Researcher: The target is a YchJ-like middle NTF2-like domain-containing protein from Cystobacterineae: MSTCFCGGPSYESCCKPRHDGSKPAPTAEALMRSRYSAFATANVDYLRDTQTRPTRETSWEDTKRWASSVAWVGLTIADTVKGTESDADGIVEFIARYIDNGELTSLRERSTFVRRDGRWIYDDGTPEVTQQKLERNAPCPCGSGKKFKQCHA

The starting minibinder is: GVEPISEAALRRLRRIVEEAGRAPDPDLEELDRALSEQFTKDEILQGFLILLREPERLEPAVARAAREYYREFRSDFSMPEIPRLARAAQ

Co-folded model of the target and the binder:
């Protein structure tokens, strides 16, 4: 039994109900977690359907290819402001981490979310990014306990 | 790589955004045209990322107009482009 991509209990109880529509995200945080899991599974239809301003159609093909090509390490929710089940808007500050080309990218964003037709939707955010090269013999940042060369290199 | 926006370009971009945002009903199409005449697409995104990291340094009306423009403009970029441009803007 493994935890959800977003760090929750399991995909089946955490983000899968958001993705299949049986239990839409009840809070802004739940939406952010489900969007992270959608990146980790290259579910671009979910991403398109849960944001206020969809990217051009050609860009979704690029996004799917890219999401499939990187190793998703994890998500940290650093802060929330409003975004509860009774709120109409909210803020979620998060750090998403992935490995691309031997570098760990940490994308931090303080994002706004709004309710549209009863559903939480990602609105906008201005990301900040740090990148660090991963040493082949250092522990993998995924937390597996393996060296990077033996895990996500 | 992505070439970072220069300080001079950032100052010019900020001035244009401030002038547009001070209008009572900002015309975002006019703002887009004014920016597109002077800056590359990459420079525009970087400029807005820089400005909107500290929106408290902008007049509230300017920050609102800038955020509204940014939401539309960033949709022209794919997800892999966004982190690269965000990095360059730092």
């Amino acid at each position: 039994m493994s935890t959800c991509f977003c760090g929750g209990p399991s995909y089946e109880s955490c983000c899968k109900p958001r993705h299949d529509g049986s239990k839409p995200a009840p809070t802004a945080e739940a939406l952010m977690r489900s969007r992270y899991s959608a990146f980790a599974t290259a579910n671009v239809d979910y991403l398109r359907d849960t944001q206020t301003r969809p990217t051009r159609e050609t860009s979704w093909e690029d996004t799917k290819r890219w999401a499939s090509s990187v190793a998703w390490v994890g998500l940290t929710i650093a802060d929330t402001v409003k975004g509860t089940e009774s709120d109409a808007d909210g803020i979620v500050e998060f750090i998403a981490r992935y490995i691309d080309n031997g570098e760990l990218t940490s994308l931090r964003e303080r994002s706004t979310f709004v309710r549209r037709d009863g559903r939480w939707i990602y609105d906008d955010g201005t990301p900040e990014v740090t990148q660090q090269k991963l040493e082949r013999n250092a522990p993998c940042p995924c937390g597996s306990g393996k060296k990077f060369k033996q895990c996500h290199a | 790589g992505v070439e970072p926006i220069s300080e001079a370009a950032l100052r010019r971009l900020r001035r244009i955004v401030e002038e547009a945002g001070r209008a009572p009903d900002p015309d975002l199409e006019e703002l887009d045209r004014a920016l597109s005449e002077q800056f590359t697409k990459d420079e525009i995104l970087q400029g807005f990322l820089i400005l909107l990291r500290e929106p408290e340094r902008l007049e509230p009306a300017v920050a609102r107009a800038a955020r509204e423009y940014y939401r539309e403009f960033r949709s022209d970029f794919s997800m892999p482009e966004i982190p690269r441009l965000a990095r360059a803007a730092q």

Modeller: All structures and binding effects here are computed predictions, not experimental findings.

Researcher: Binder L49 and Y70 rest against target T126, and Y70 hydrogen-bonds to the target's G125 backbone. What affinity change is expected for L49V+Y70N?

Modeller: A large decrease, so the starting design remains the parent, the best so far. No reliable binding pose emerges. Both substitutions shorten side chains around target T126, but their effects can't be separated.

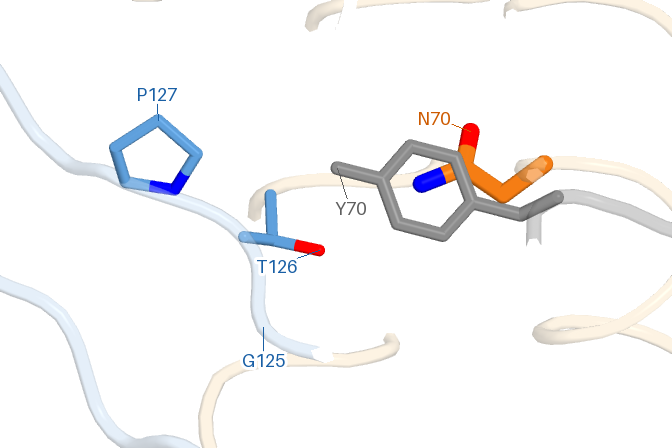
Y70N near target G125, T126 and P127, with the old side chain gray, the new one orange and target residues blue. Throughout, dashed lines are the polar contacts of just the one model drawn; the text follows the consensus of the predictions, so the two can differ.

Researcher: Binder L52 grazes target T126, while S78 skims target S59, D62 and T63. Would L52F+S78T strengthen binding?

Modeller: No, predicted binding weakens sharply, and the binder's placement becomes uncertain. Added bulk might crowd either site, though such light contacts explain little.

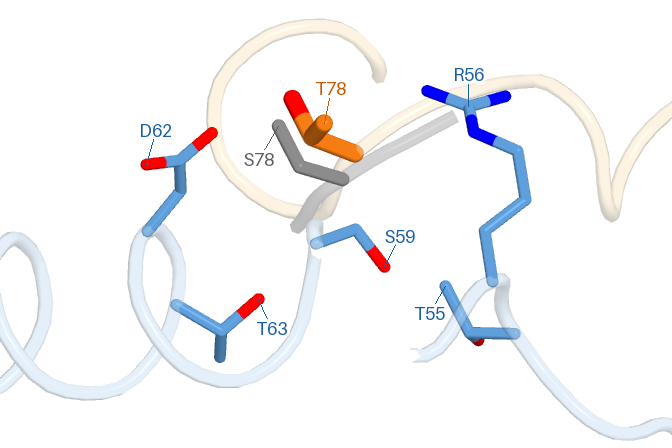
S78T near target S59, D62 and T63.

Researcher: Binder R87, in helix 5, lies against target V129. Is R87A a worse binder than the parent?

Modeller: Yes, it is predicted to bind far worse, with no dependable pose. Arginine's long hydrocarbon stem probably covers the valine in a way alanine cannot.

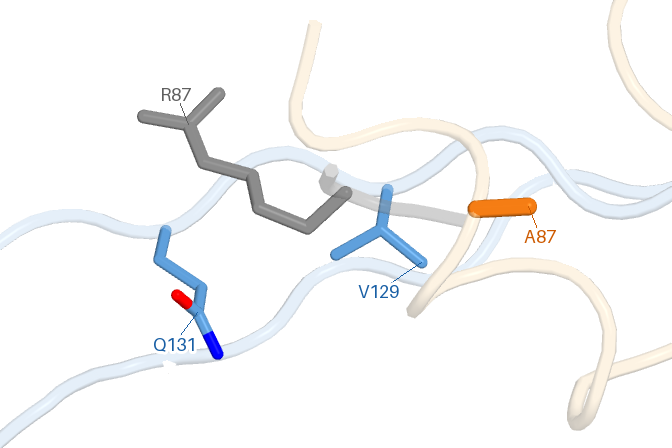
R87A overlaid on the parent's pose, beside target V129 and Q131.

Researcher: Binder E72, in helix 4, forms a salt bridge with target R53. Any binding penalty from E72R?

Modeller: Yes, a predicted penalty. The new arginine hardly reaches target R53, and binder R67 loses its bridge to target D124, despite new polar contacts elsewhere. Replacing attraction with like charges probably hurts.

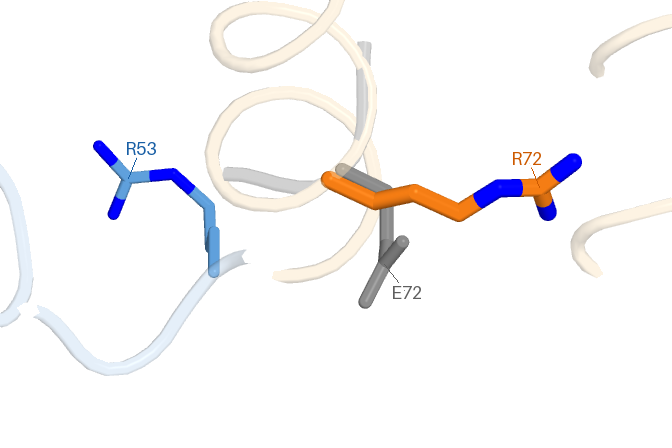
E72R beside target R53.

Researcher: Binder R74 touches and hydrogen-bonds to target Y122, and R87 meets target V129. How would R74I+R87V change the interaction?

Modeller: It is predicted to weaken greatly, leaving no convincing pose. Isoleucine cannot make that hydrogen bond and valine lacks arginine's reach, so either could be responsible.

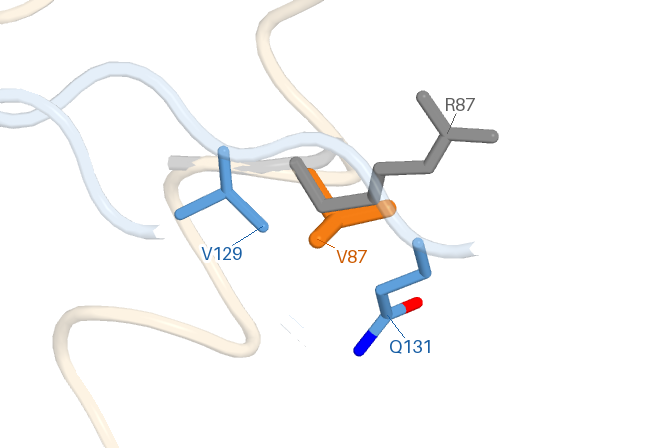
R87V overlaid on the parent's pose, beside target V129 and Q131.

Researcher: Binder E72 pairs with target R53, and I82 sits against target P127. If built, would E72D+I82D beat the parent?

Modeller: Probably not; it is predicted to fall far short, with no settled pose. Burying a charge against proline may be costly, and the shorter acid at 72 may also contribute.

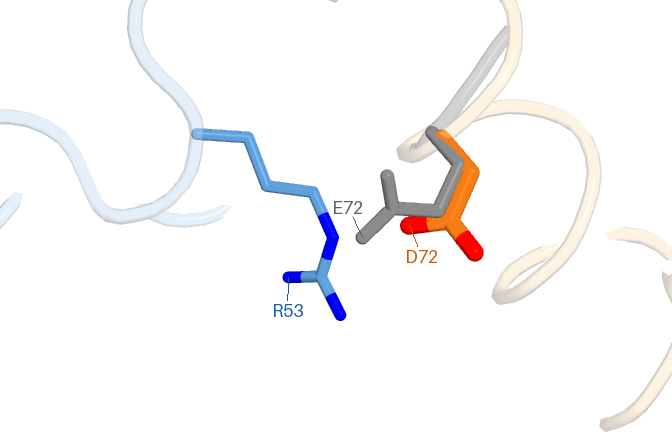
E72D overlaid on the parent's pose, beside target R53.

Researcher: Binder L49, in helix 3, leans on target T126. What is the expected affinity change for L49I?

Modeller: A decrease. Isoleucine only brushes target T126 and P127. It is leucine's size but branches nearer the backbone, suggesting that shape matters here.

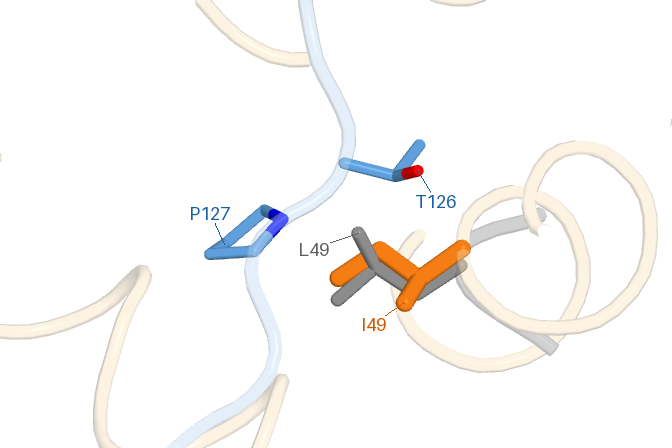
L49I beside target T126 and P127.

Researcher: Binder R67, in helix 4, lies along target D124 in a salt bridge. Would R67Q make binding stronger?

Modeller: No, modelled binding weakens. Glutamine holds no lasting target contact, and binder R53 loses its hydrogen bond to the target's P127 backbone. The aspartate likely favors a positive partner.

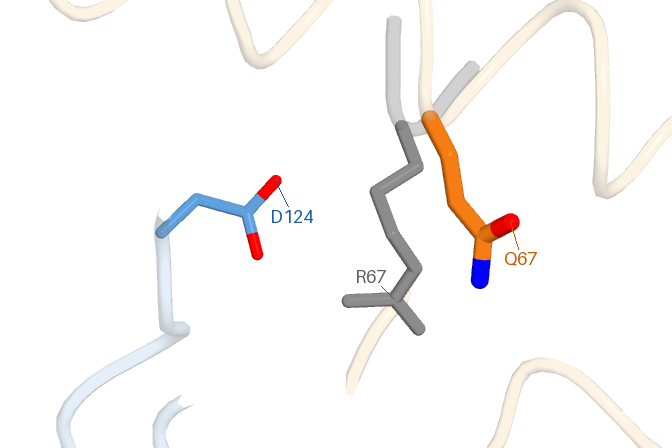
R67Q beside target D124.

Researcher: Binder R71 bridges target D123 and D124, close to target R53. Binder Q90 touches target E128 and hydrogen-bonds to the V129 backbone. Is R71D+Q90L worse than the parent?

Modeller: Yes, far worse in the prediction, with no trustworthy pose. Aspartate would face two acids, and leucine's side chain cannot hydrogen-bond; either may matter.

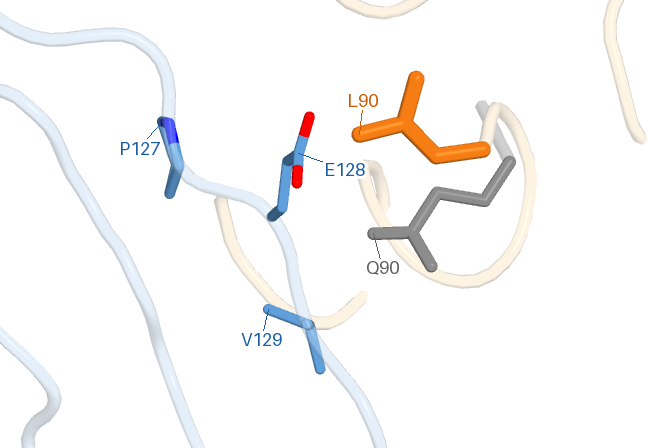
Q90L overlaid on the parent's pose, beside target P127, E128 and V129.

Researcher: Binder P83, in helix 5, contacts target L107. Any penalty from P83T?

Modeller: None; it's a predicted bonus, and this variant becomes the parent. Threonine settles against target V129, while binder S75 and S78 gain hydrogen bonds to target T55 and D62, respectively. Removing proline may let the helix and its neighbors seat better.

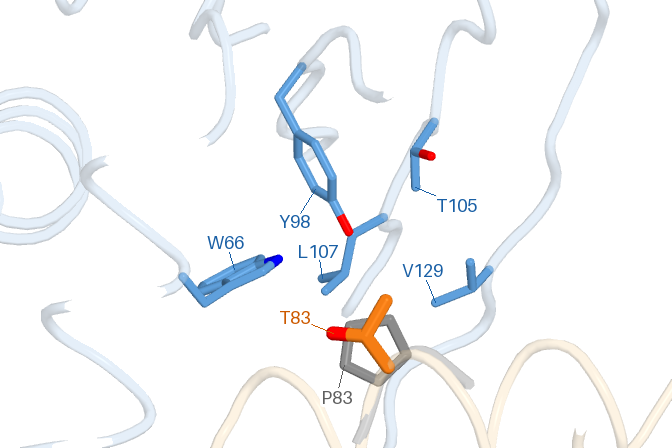
P83T among target W66, Y98, L107 and V129.

Researcher: In this parent, binder L49 covers target T126 and P127. How would L49A change the interaction?

Modeller: It would weaken greatly, by the prediction. Alanine scarcely reaches target T126, and binder Y70 and Q90 lose their hydrogen bonds to the target backbone. Leucine's bulk seems to steady the surrounding interface.

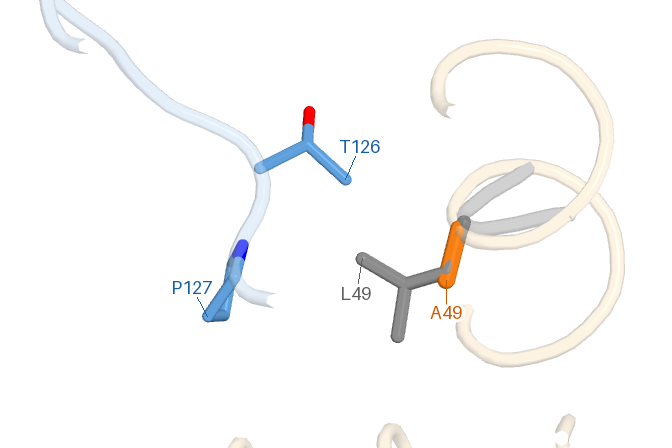
L49A beside target T126 and P127.

Researcher: Binder R74 now hydrogen-bonds to the target's G125 backbone. Would R74K beat the parent?

Modeller: Probably not; they're predicted to be about even, so arginine stays. Lysine keeps that bond and adds a salt bridge to target D124, while binder D76 loses its bridge to target R56. The changes may cancel.

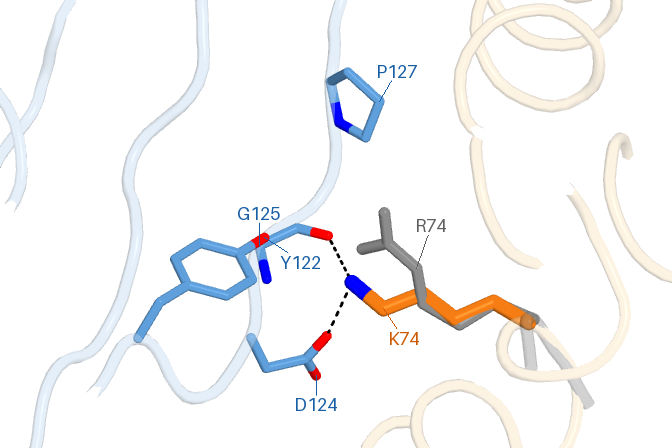
R74K beside target Y122, D124 and G125.

Researcher: Binder L49 meets target T126 and P127, and Y70 bonds to the target's G125 backbone. What affinity change is expected for L49V+Y70A?

Modeller: A large decrease, without a credible pose. As with L49V+Y70N, lost reach and a missing tyrosine hydroxyl are plausible causes, but neither pair isolates position 70.

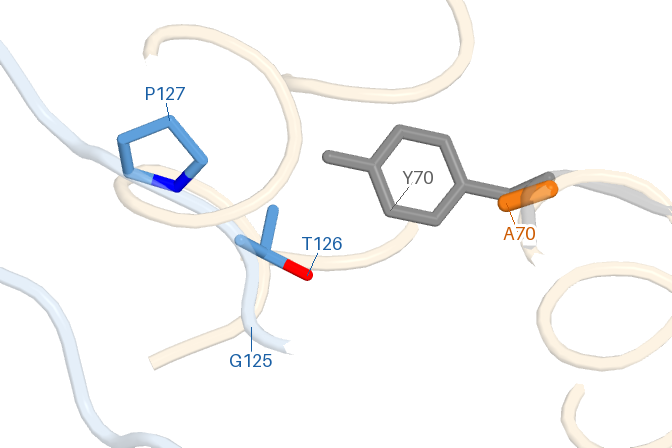
Y70A overlaid on the parent's pose, beside target G125, T126 and P127.

Researcher: The binder's own R53 forms a salt bridge with target E128, and A86 nestles against target P127 and V129. Would R53M+A86R strengthen binding?

Modeller: No, computed binding drops steeply, and the pose is unresolved. Methionine removes a charge pair, while arginine may not fit alanine's space.

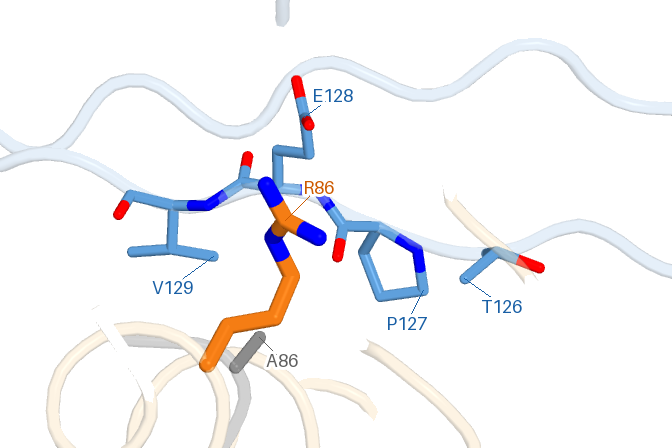
A86R overlaid on the parent's pose, beside target P127, E128 and V129.

Researcher: Binder L49 and I82 share target P127, with L49 also on T126. Is L49T+I82W worse than the parent?

Modeller: Yes, it is predicted to be much worse. Threonine keeps only target T126, and tryptophan still meets P127. Binder A86 loses that proline, and binder Y70 its bond to target G125. Tryptophan may crowd the site, though shortening L49 could suffice.

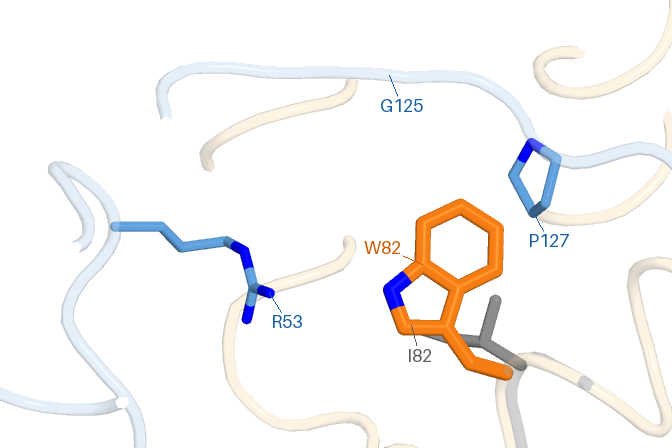
I82W beside target R53, G125 and P127.

Researcher: Binder P80, early in helix 5, fits against target D62, T63 and W66. Any penalty from P80A?

Modeller: Yes, a modelled penalty. Alanine retains only target W66, which binder M79 loses, and binder S75 and Q90 give up hydrogen bonds, despite gains elsewhere. Proline's ring probably fits this target helix more fully.

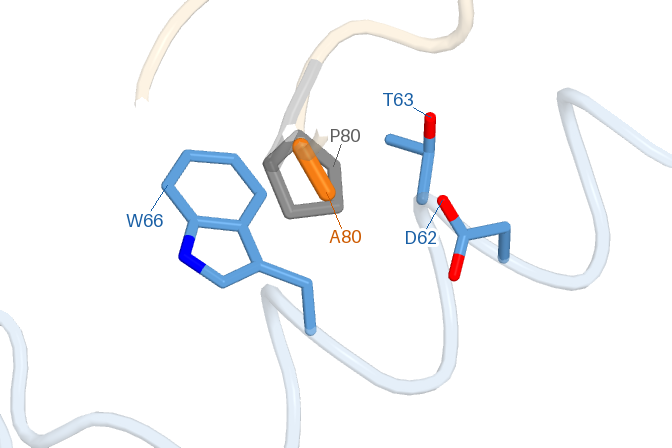
P80A beside target D62, T63 and W66.

Researcher: In helix 4, binder S75 and D76 make backbone hydrogen bonds with target T55 and R56, respectively, and D76 also pairs with R56's charge. How would S75G+D76Q change the interaction?

Modeller: It is predicted to strengthen, making this variant the parent. Glycine bonds backbone to backbone with target T58, while glutamine only skims R56 and T58. Binder E72 trades its salt bridge for contact with target P54 and a bond to the T55 backbone. Glycine may let this target loop approach closely, but neither substitution is isolated.

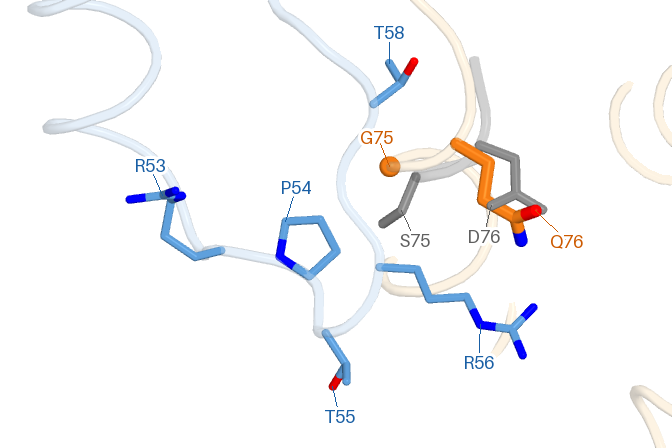
S75G+D76Q beside target P54, T55, R56 and T58.

Researcher: Binder R74 here hydrogen-bonds to target Y122 and the G125 backbone. Would R74N beat the parent?

Modeller: Probably not; its predicted binding falls short. Asparagine just grazes target D124, and binder Y70 loses its bond to target G125. Since lysine is tolerated, this position seems to need a long, positive hydrogen-bond donor.

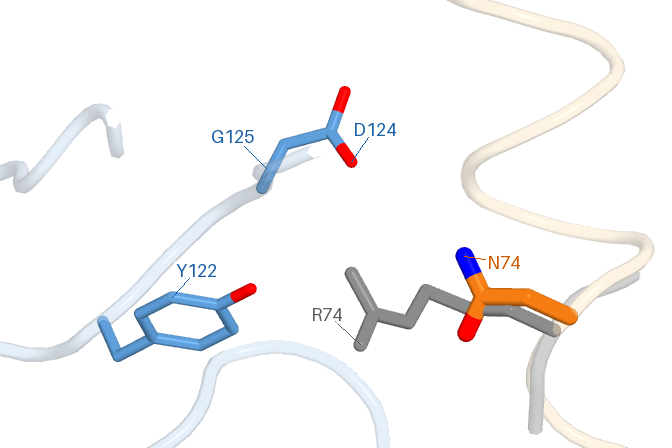
R74N beside target Y122, D124 and G125.

Researcher: Which design is best overall?

Modeller: P83T+S75G+D76Q, predicted to bind far better than the start, with a confidently modelled interface: GVEPISEAALRRLRRIVEEAGRAPDPDLEELDRALSEQFTKDEILQGFLILLREPERLEPAVARAAREYYREFRGQFSMPEITRLARAAQ

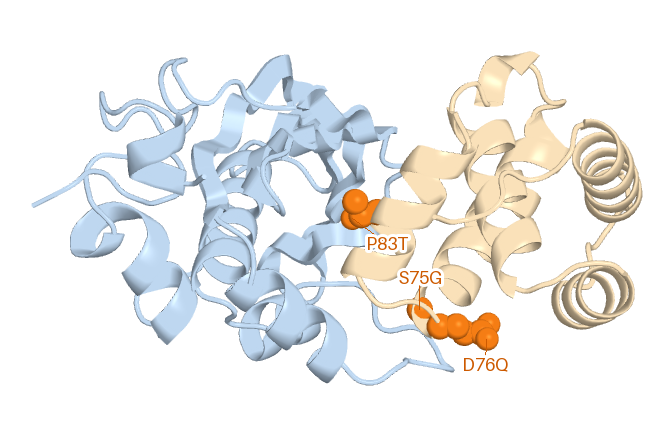
The final complex, with the target pale blue, the binder pale orange and the substituted side chains as orange spheres.

Researcher: What does this target want from a binder?

Modeller: The predictions favor a close fit along target G125 to V129. Binder position 49 prefers leucine to isoleucine or alanine, and 87 prefers arginine's long side chain. Binder Y70, I82 and A86 also line this stretch, though their evidence comes from paired substitutions. Around target Y122 to G125, long positive side chains are favored: binder R67, arginine or lysine at 74, and probably R71.

Against the target helix bearing T63 and W66, the best design keeps binder M79 and P80. The predictions also favor threonine over proline at 83, and G75 together with Q76 beside the target's T55 to T58 loop. They argue against trimming binder 49, 80 or 87, neutralizing 67 or 74, or making 72 positive, and more tentatively against placing charge or extra bulk on target P127.